# Mutating a minibinder against an ACB domain-containing protein

The target is an ACB domain-containing protein from Opisthokonta.

Target sequence: MSDPASTGNSDFIKAAADVKNLATKPNNEELLQLYALFKQSISGDNTSACPGMFDLQGKAKWSAWEKVKGTSKEDAQAQYIALVKQLQGKN

Starting binder and first baseline: SAEADARVRAIEAHYERLGAGHLDEGLAAYVLGDLAGYIVYYRKVIPIKRRLLRVLRAQPEMTPFLRYTIRELIANIRKDQRNLRRAIREYRQ

A model of the two together, with the target as the first chain:
């Protein structure tokens, strides 16, 4: 269960709510980065098995999360917040 | 044979590239909570996977790898269909 409230970081919690109200839809790379940092912020390093064949969306998400392995939860939260603010500036 | 399995892998790669062209719709649904985008994603990728299934079933040599691949694809199509039905139900609420 991925609940941003579990972090206790009010700025991160706000960013997770704000991302749903972006005026400009993020591109695929930005969406994957948002997903990866969100998972790293709450759950830390990816320890899940790679999704099975044919699960293209699952593999893309898994791979993006794998690429941020080693980032602390606190650093991932800060990077997520910065990315959401950057995307809001495109509005 | 190894040649038959290589042909199956090439067919899979082609259809995987076709499905990859729709990843943005599925990712937006998850990341942004866009339920309509989720429905669009599954309505586009399920037919692609069904076409792949027909091509795989038509292969002349039923290797253990092909049999496994068909079983995995059937399971994945069923999962996608369940997800689509759930998304439609939730969208209408």
């Amino acid at each position: 269960m991925s609940d941003p409230a579990s972090t206790g970081n009010s700025d991160f919690i706000k960013a997770a709510a704000d991302v749903k109200n972006l005026a400009t839809k993020p591109n695929n790379e930005e969406l994957l980065q948002l997903y990866a940092l969100f998972k790293q912020s709450i759950s830390g390093d990816n320890t899940s098995a790679c999704p099975g064949m044919f699960d293209l969306q699952g593999k893309a998400k898994w791979s993006a999360w794998e690429k941020v392995k080693g980032t602390s939860k606190e650093d991932a939260q800060a990077q997520y917040i910065a990315l959401v603010k950057q995307l809001q500036g495109k509005n | 044979s190894a040649e038959a399995d290589a042909r199956v892998r090439a067919i899979e790669a082609h259809y995987e590239r076709l499905g990859a062209g729709h990843l943005d719709e599925g990712l937006a649904a998850y990341v942004l909570g866009d339920l309509a985008g989720y429905i669009v994603y599954y309505r586009k990728v399920i037919p692609i996977k069904r076409r792949l299934l027909r091509v795989l079933r038509a292969q002349p040599e039923m290797t253990p790898f092909l049999r496994y691949t068909i079983r995995e694809l059937i399971a994945n199509i069923r999962k996608d269909q369940r997800n689509l039905r759930r998304a439609i139900r939730e969208y209408r609420q």

All structures and binding changes described here are computed predictions, not laboratory measurements.

## Mutant 1: Y41L

Problem: In what direction, if any, would Y41L, in the binder's second helix, move predicted binding?

Solution: Downward. The tyrosine only grazes target Q57, as does the leucine. Elsewhere, binder K49 loses its hydrogen bond to the backbone of target F54, while binder E12 settles against that residue. The cost may therefore be indirect, arising from how the helices sit together. The baseline keeps Y41.

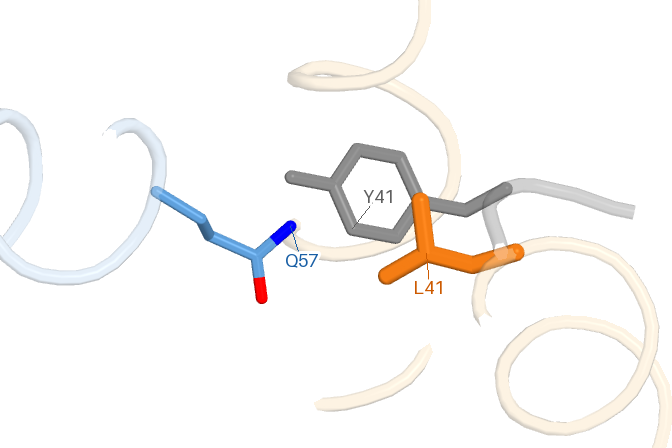
Y41L, with the old side chain in gray, the new one in orange and target Q57 in blue. Only one of the repeated predictions is pictured each time, with dashes for its possible hydrogen bonds; the description keeps to bonds found in a majority of the models.

## Mutant 2: E12L

Problem: Is E12L, in the binder's first helix, a predicted improvement over the baseline?

Solution: No, it is on par. Glutamate lightly brushes target M53 and F54, whereas leucine rests against F54. A nonpolar side chain is a reasonable partner for this hydrophobic loop, but the closer contact brings no clear benefit, and the mutation is not kept.

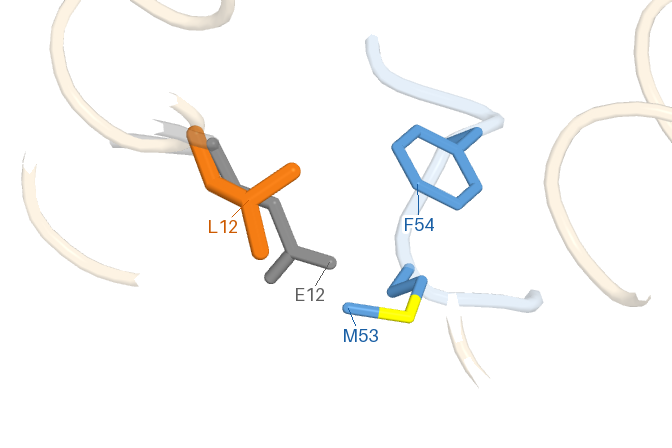
E12L beside target M53 and F54.

## Mutant 3: D24L

Problem: Is the mutant with D24L, in the first helix, expected to be a stronger binder?

Solution: No, it is predicted to bind about as well. Aspartate makes only glancing contact with target K25, N28 and L31, while leucine fits against N28. Losses elsewhere may offset this: binder L32 parts from target L31, and binder K49 loses its hydrogen bond to the target's F54 backbone. The baseline is unchanged.

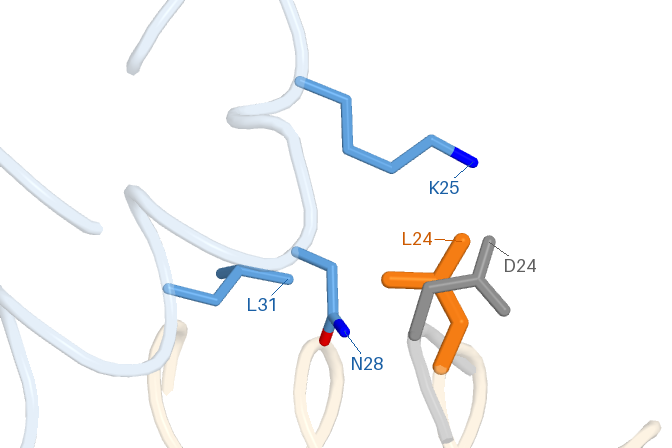
D24L with target K25, N28 and L31.

## Mutant 4: D24H

Problem: Does D24H help or hurt predicted binding?

Solution: It helps. Where aspartate hardly reaches the target, histidine lies against its K25, N27 and N28 and forms a hydrogen bond with N28. Binder Y38 also gains a hydrogen bond to target Q57. Since leucine brings no gain here, this polar patch seems to favor a side chain that can both pack and hydrogen-bond. D24H joins the baseline.

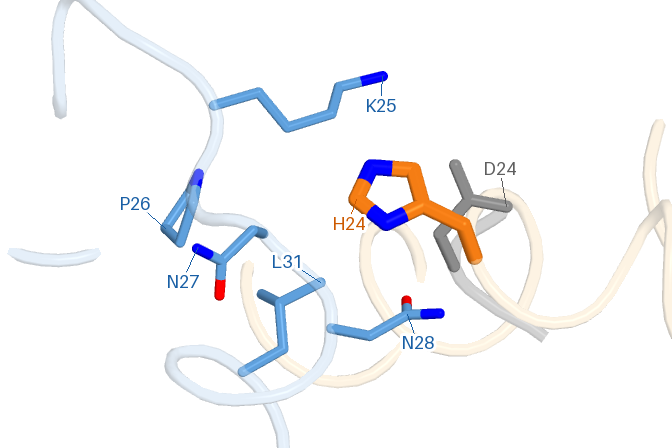
D24H with target K25, P26, N27, N28 and L31.

## Mutant 5: V31M

Problem: Does V31M, in the first helix, make the modelled binder–target association less stable?

Solution: Yes, the predicted association becomes less stable. Valine nestles against target L31 and L34. Methionine keeps these partners and reaches target Y35 too, but binder Y38 loses its hydrogen bond to target Q57. The longer side chain may nudge the binder out of position, so V31 stays.

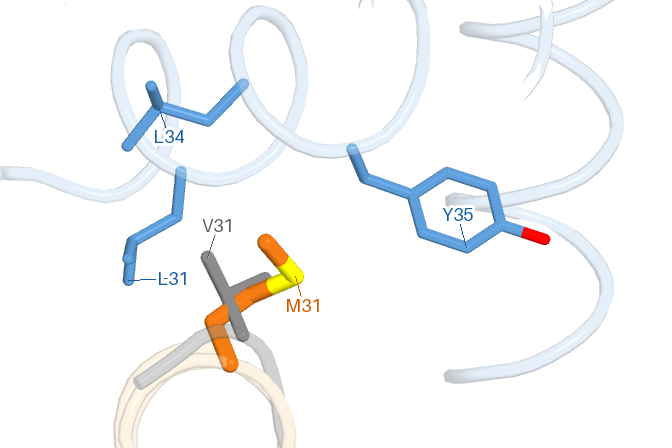
V31M among target L31, L34 and Y35.

## Mutant 6: V31L

Problem: Which way, if at all, would V31L shift predicted binding?

Solution: Downward. Leucine retains valine's contact with target L31 but trades L34 for Y35, and binder Y30 comes away from target K61. Leucine and methionine are both hydrophobic, so their shared setback suggests a problem of size or shape. The baseline keeps valine.

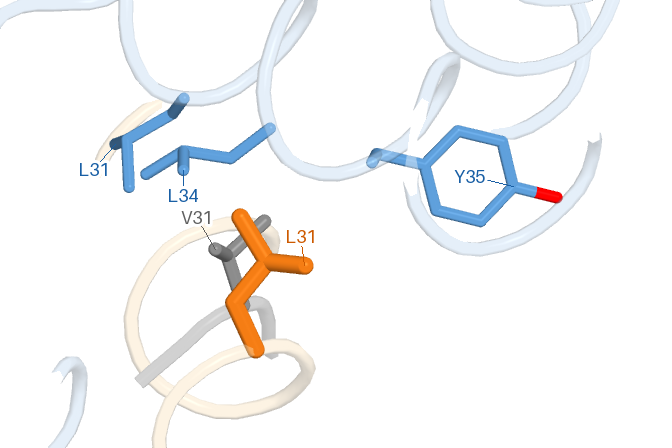
V31L beside target L31, L34 and Y35.

## Mutant 7: L27T

Problem: Is L27T, in the first helix, predicted to improve on the baseline?

Solution: No, it is a step backward. Leucine spans target L31, L32 and K61, and the shorter, more polar threonine no longer reaches K61. Despite some new packing nearby, binder Y30 also loses target K61, and binder Y38 loses its hydrogen bond to target Q57. Leucine's nonpolar bulk probably matters here, and it stays.

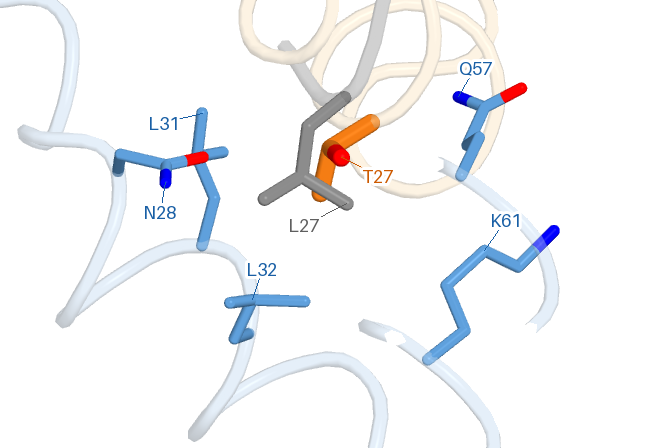
L27T with target N28, L31, L32, Q57 and K61.

## Mutant 8: E12V

Problem: Is the E12V mutant predicted to be a stronger binder?

Solution: Yes, it is computed to be stronger. In this baseline glutamate already leans on target F54, and valine does the same, while binder E72 loses contact with target M53. The contacts alone do not explain the gain. A compact, uncharged side chain may suit the aromatic ring, although leucine's neutral result comes from an earlier baseline and is not directly comparable. E12V is carried forward with D24H.

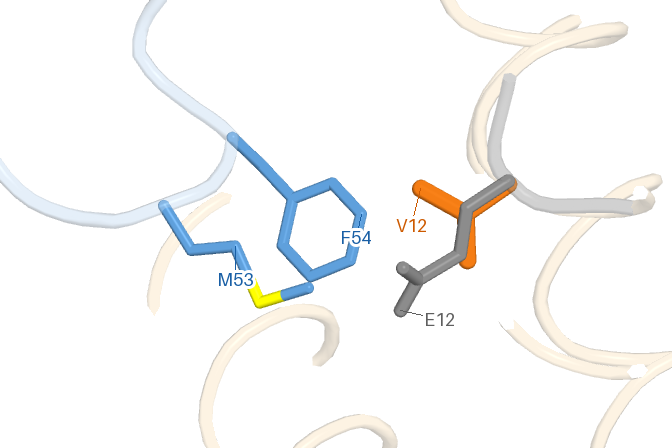
E12V next to target M53 and F54.

## Mutant 9: L27K

Problem: Is L27K expected to help or hurt binding?

Solution: It hurts predicted binding badly. Lysine keeps leucine's contacts with target L31 and L32 and adds a hydrogen bond to N28, but loses K61. Binder L32 also separates from target L31, while binder Y41 closes on target Q57. Placing a charge among leucines, near a target lysine, probably costs more than the hydrogen bond repays. The mutation is dropped.

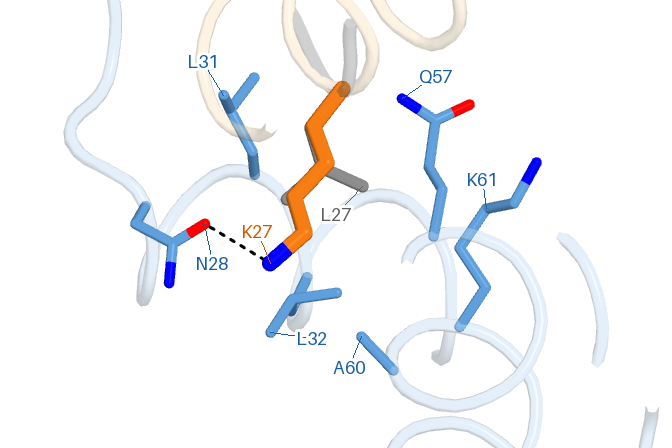
L27K among target N28, L31, L32, Q57, A60 and K61.

## Mutant 10: E16M

Problem: Does E16M, in the first helix, make the predicted association less stable?

Solution: Yes, the modelled association is less stable. Glutamate merely skirts target M53, F54 and L56, whereas methionine presses against F54 and L56. Binder H24 also gains contact with target L31, and binder K49 hydrogen-bonds to the target's F54 backbone. These added contacts leave the decline unexplained, and the baseline keeps E16.

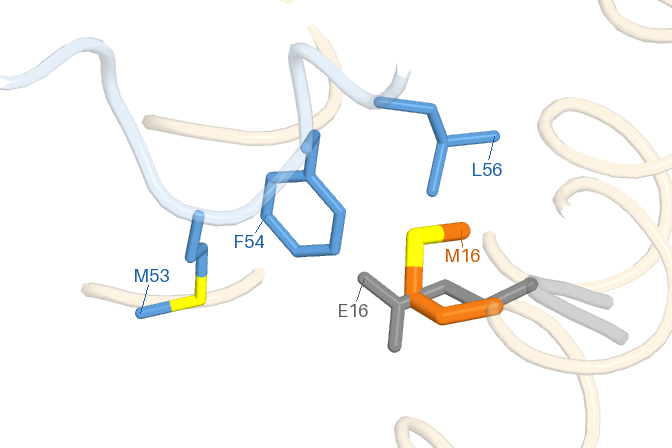
E16M with target M53, F54 and L56.

## Mutant 11: G19L

Problem: In what direction, if any, would G19L, in the first helix, move computed binding?

Solution: Upward, by a large margin. Glycine and leucine alike make only faint contact with target L56. Binder E72 regains target M53, and the backbone of binder G26 loses a hydrogen bond to target Q57. These changes do not account for so large a gain. Leucine favors a helix much more than glycine does, so it may steady the helix that carries much of the interface. G19L joins E12V and D24H in the baseline.

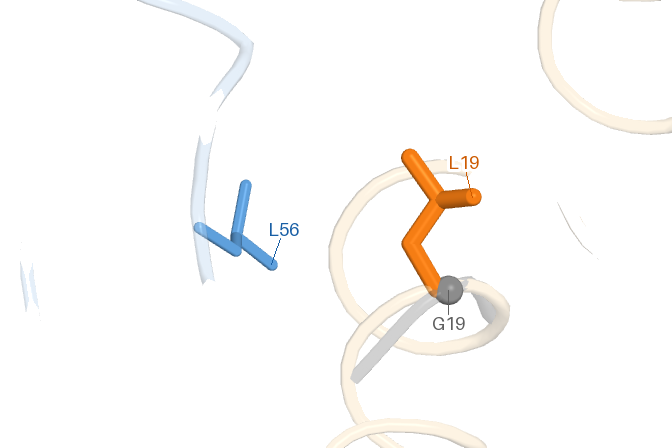
G19L near target L56.

## Mutant 12: H24P

Problem: Is the H24P mutant an improvement over the baseline in predicted binding?

Solution: No, it is a setback. Histidine lies along target K25, N27 and N28, and in this baseline hydrogen-bonds to the backbone of P26. Proline only skims target N28 and L31. Binder L27 and A28 lose some packing too, although binder G26 recovers its backbone bond to target Q57. Proline cannot donate a hydrogen bond and may distort the helix. H24 stays.

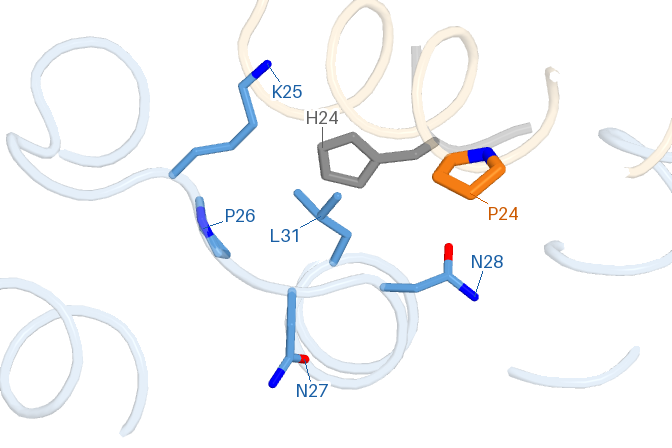
H24P with target K25, P26, N27, N28 and L31.

## Mutant 13: Y30E

Problem: Is Y30E, in the first helix, expected to give a stronger binder?

Solution: No, predicted binding is about the same. Tyrosine rests against target M1, Y35 and K61. Glutamate keeps the K61 contact, adds a salt bridge to it and hydrogen-bonds to target Q57, which loses its bond to binder Y38. The new polar interactions appear to balance what is given up. The baseline retains Y30.

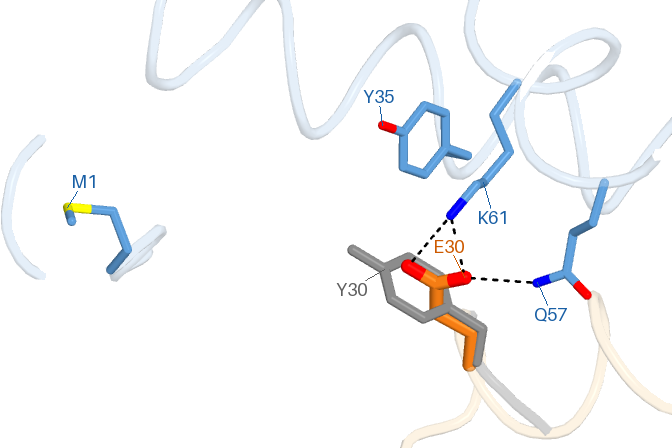
Y30E with target M1, Y35, Q57 and K61.

## Mutant 14: V31W

Problem: Does V31W help or hurt modelled binding?

Solution: It hurts greatly. Tryptophan keeps valine's partners, target L31 and L34, and extends to V19. However, binder A28 pulls away from target K25 and L31, and binder H24 switches its hydrogen bond from the target's P26 backbone to N28. The bulky ring probably wedges the surfaces apart, consistent with the other enlargements here. V31 stays.

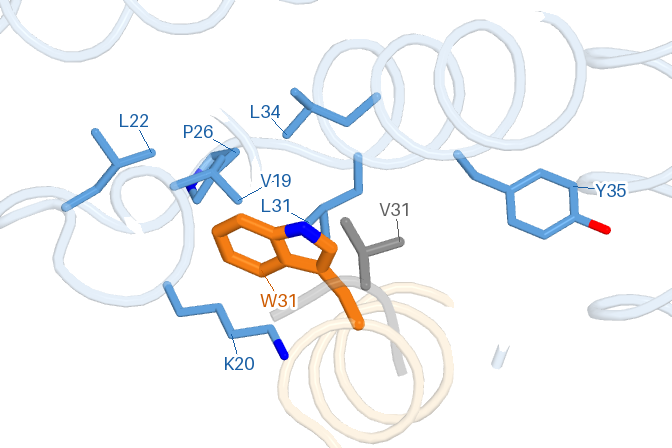
V31W among target residues including V19, L31, L34 and Y35.

## Mutant 15: L73F

Problem: Does L73F, in the binder's third helix, destabilize the predicted association?

Solution: Yes, computed stability falls. Both side chains sit against target F54. With phenylalanine, binder L52 loses that same partner, binder E72 loses target M53, and binder Y38 loses its hydrogen bond to target Q57. Binder Y68 and N76 pick up target M53 and D55, respectively. The larger ring may crowd the pocket holding F54, and the baseline keeps L73.

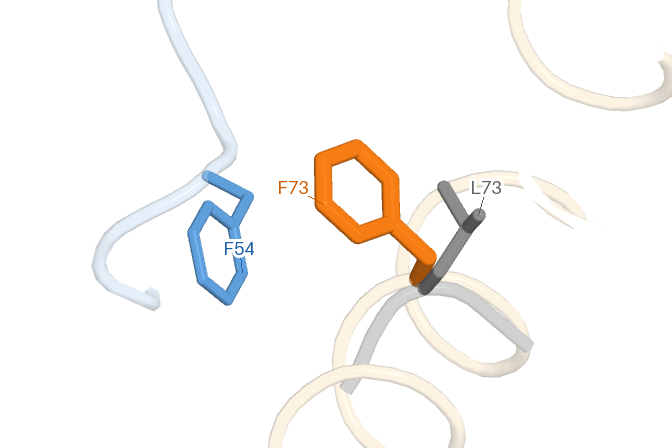
L73F beside target F54.

## Mutant 16: E16N

Problem: Which way, if at all, would E16N move predicted binding?

Solution: Neither way; it stays put. Glutamate now just brushes target L56, and asparagine is similarly marginal against target M53, F54 and L56. The negative charge seems dispensable, though the methionine result suggests that a polar residue suits this rim position. The baseline is unchanged.

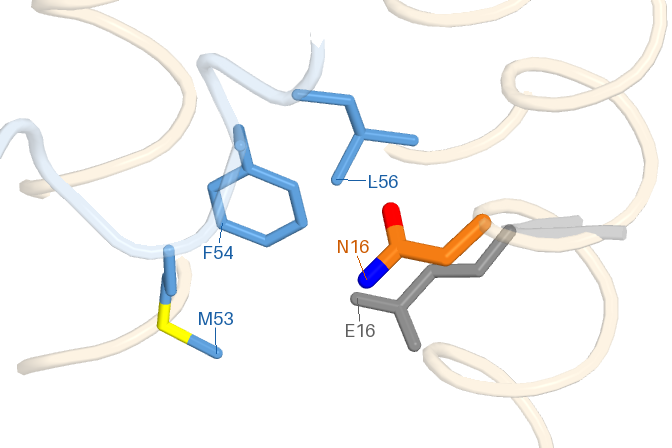
E16N near target M53, F54 and L56.

## The best design and what the target favors

The best design carries E12V, G19L and D24H, and is predicted to bind far better than the start.

Final sequence: SAEADARVRAIVAHYERLLAGHLHEGLAAYVLGDLAGYIVYYRKVIPIKRRLLRVLRAQPEMTPFLRYTIRELIANIRKDQRNLRRAIREYRQ

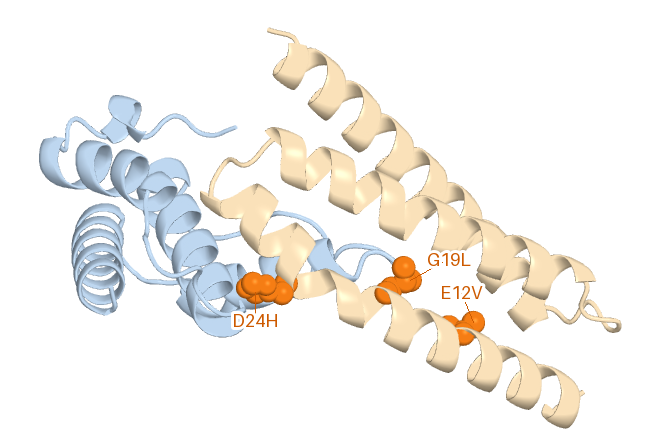
The final complex, with the target in pale blue, the binder in pale orange and the side chains that differ from the start as orange spheres.

The predictions favor a closely fitted hydrophobic center on the binder's first helix, facing target L31, L32 and L34. Binder position 27 does best with leucine: threonine is worse, and lysine far worse. Position 31 favors compact valine, and every larger replacement tried loses ground, especially tryptophan.

Target F54 is the other hydrophobic anchor, surrounded by binder V12, L52, T69, E72, L73 and N76. Here the predictions prefer valine to glutamate at position 12, and leucine to phenylalanine at 73.

At the binder's edges, they favor histidine at 24, which packs and hydrogen-bonds along the target stretch from K25 to N28. Position 30 accepts tyrosine or glutamate beside target K61, and position 16 accepts glutamate or asparagine. Binder L19 and Y41 are preferred despite little direct contact, perhaps because they support the fold.

The predictions argue against extra bulk at binder positions 31 and 73, polarity or charge at 27, methionine at 16, glycine at 19 and proline at 24. They favor side chains whose size and chemistry match the site, since added contacts alone do not ensure better predicted binding.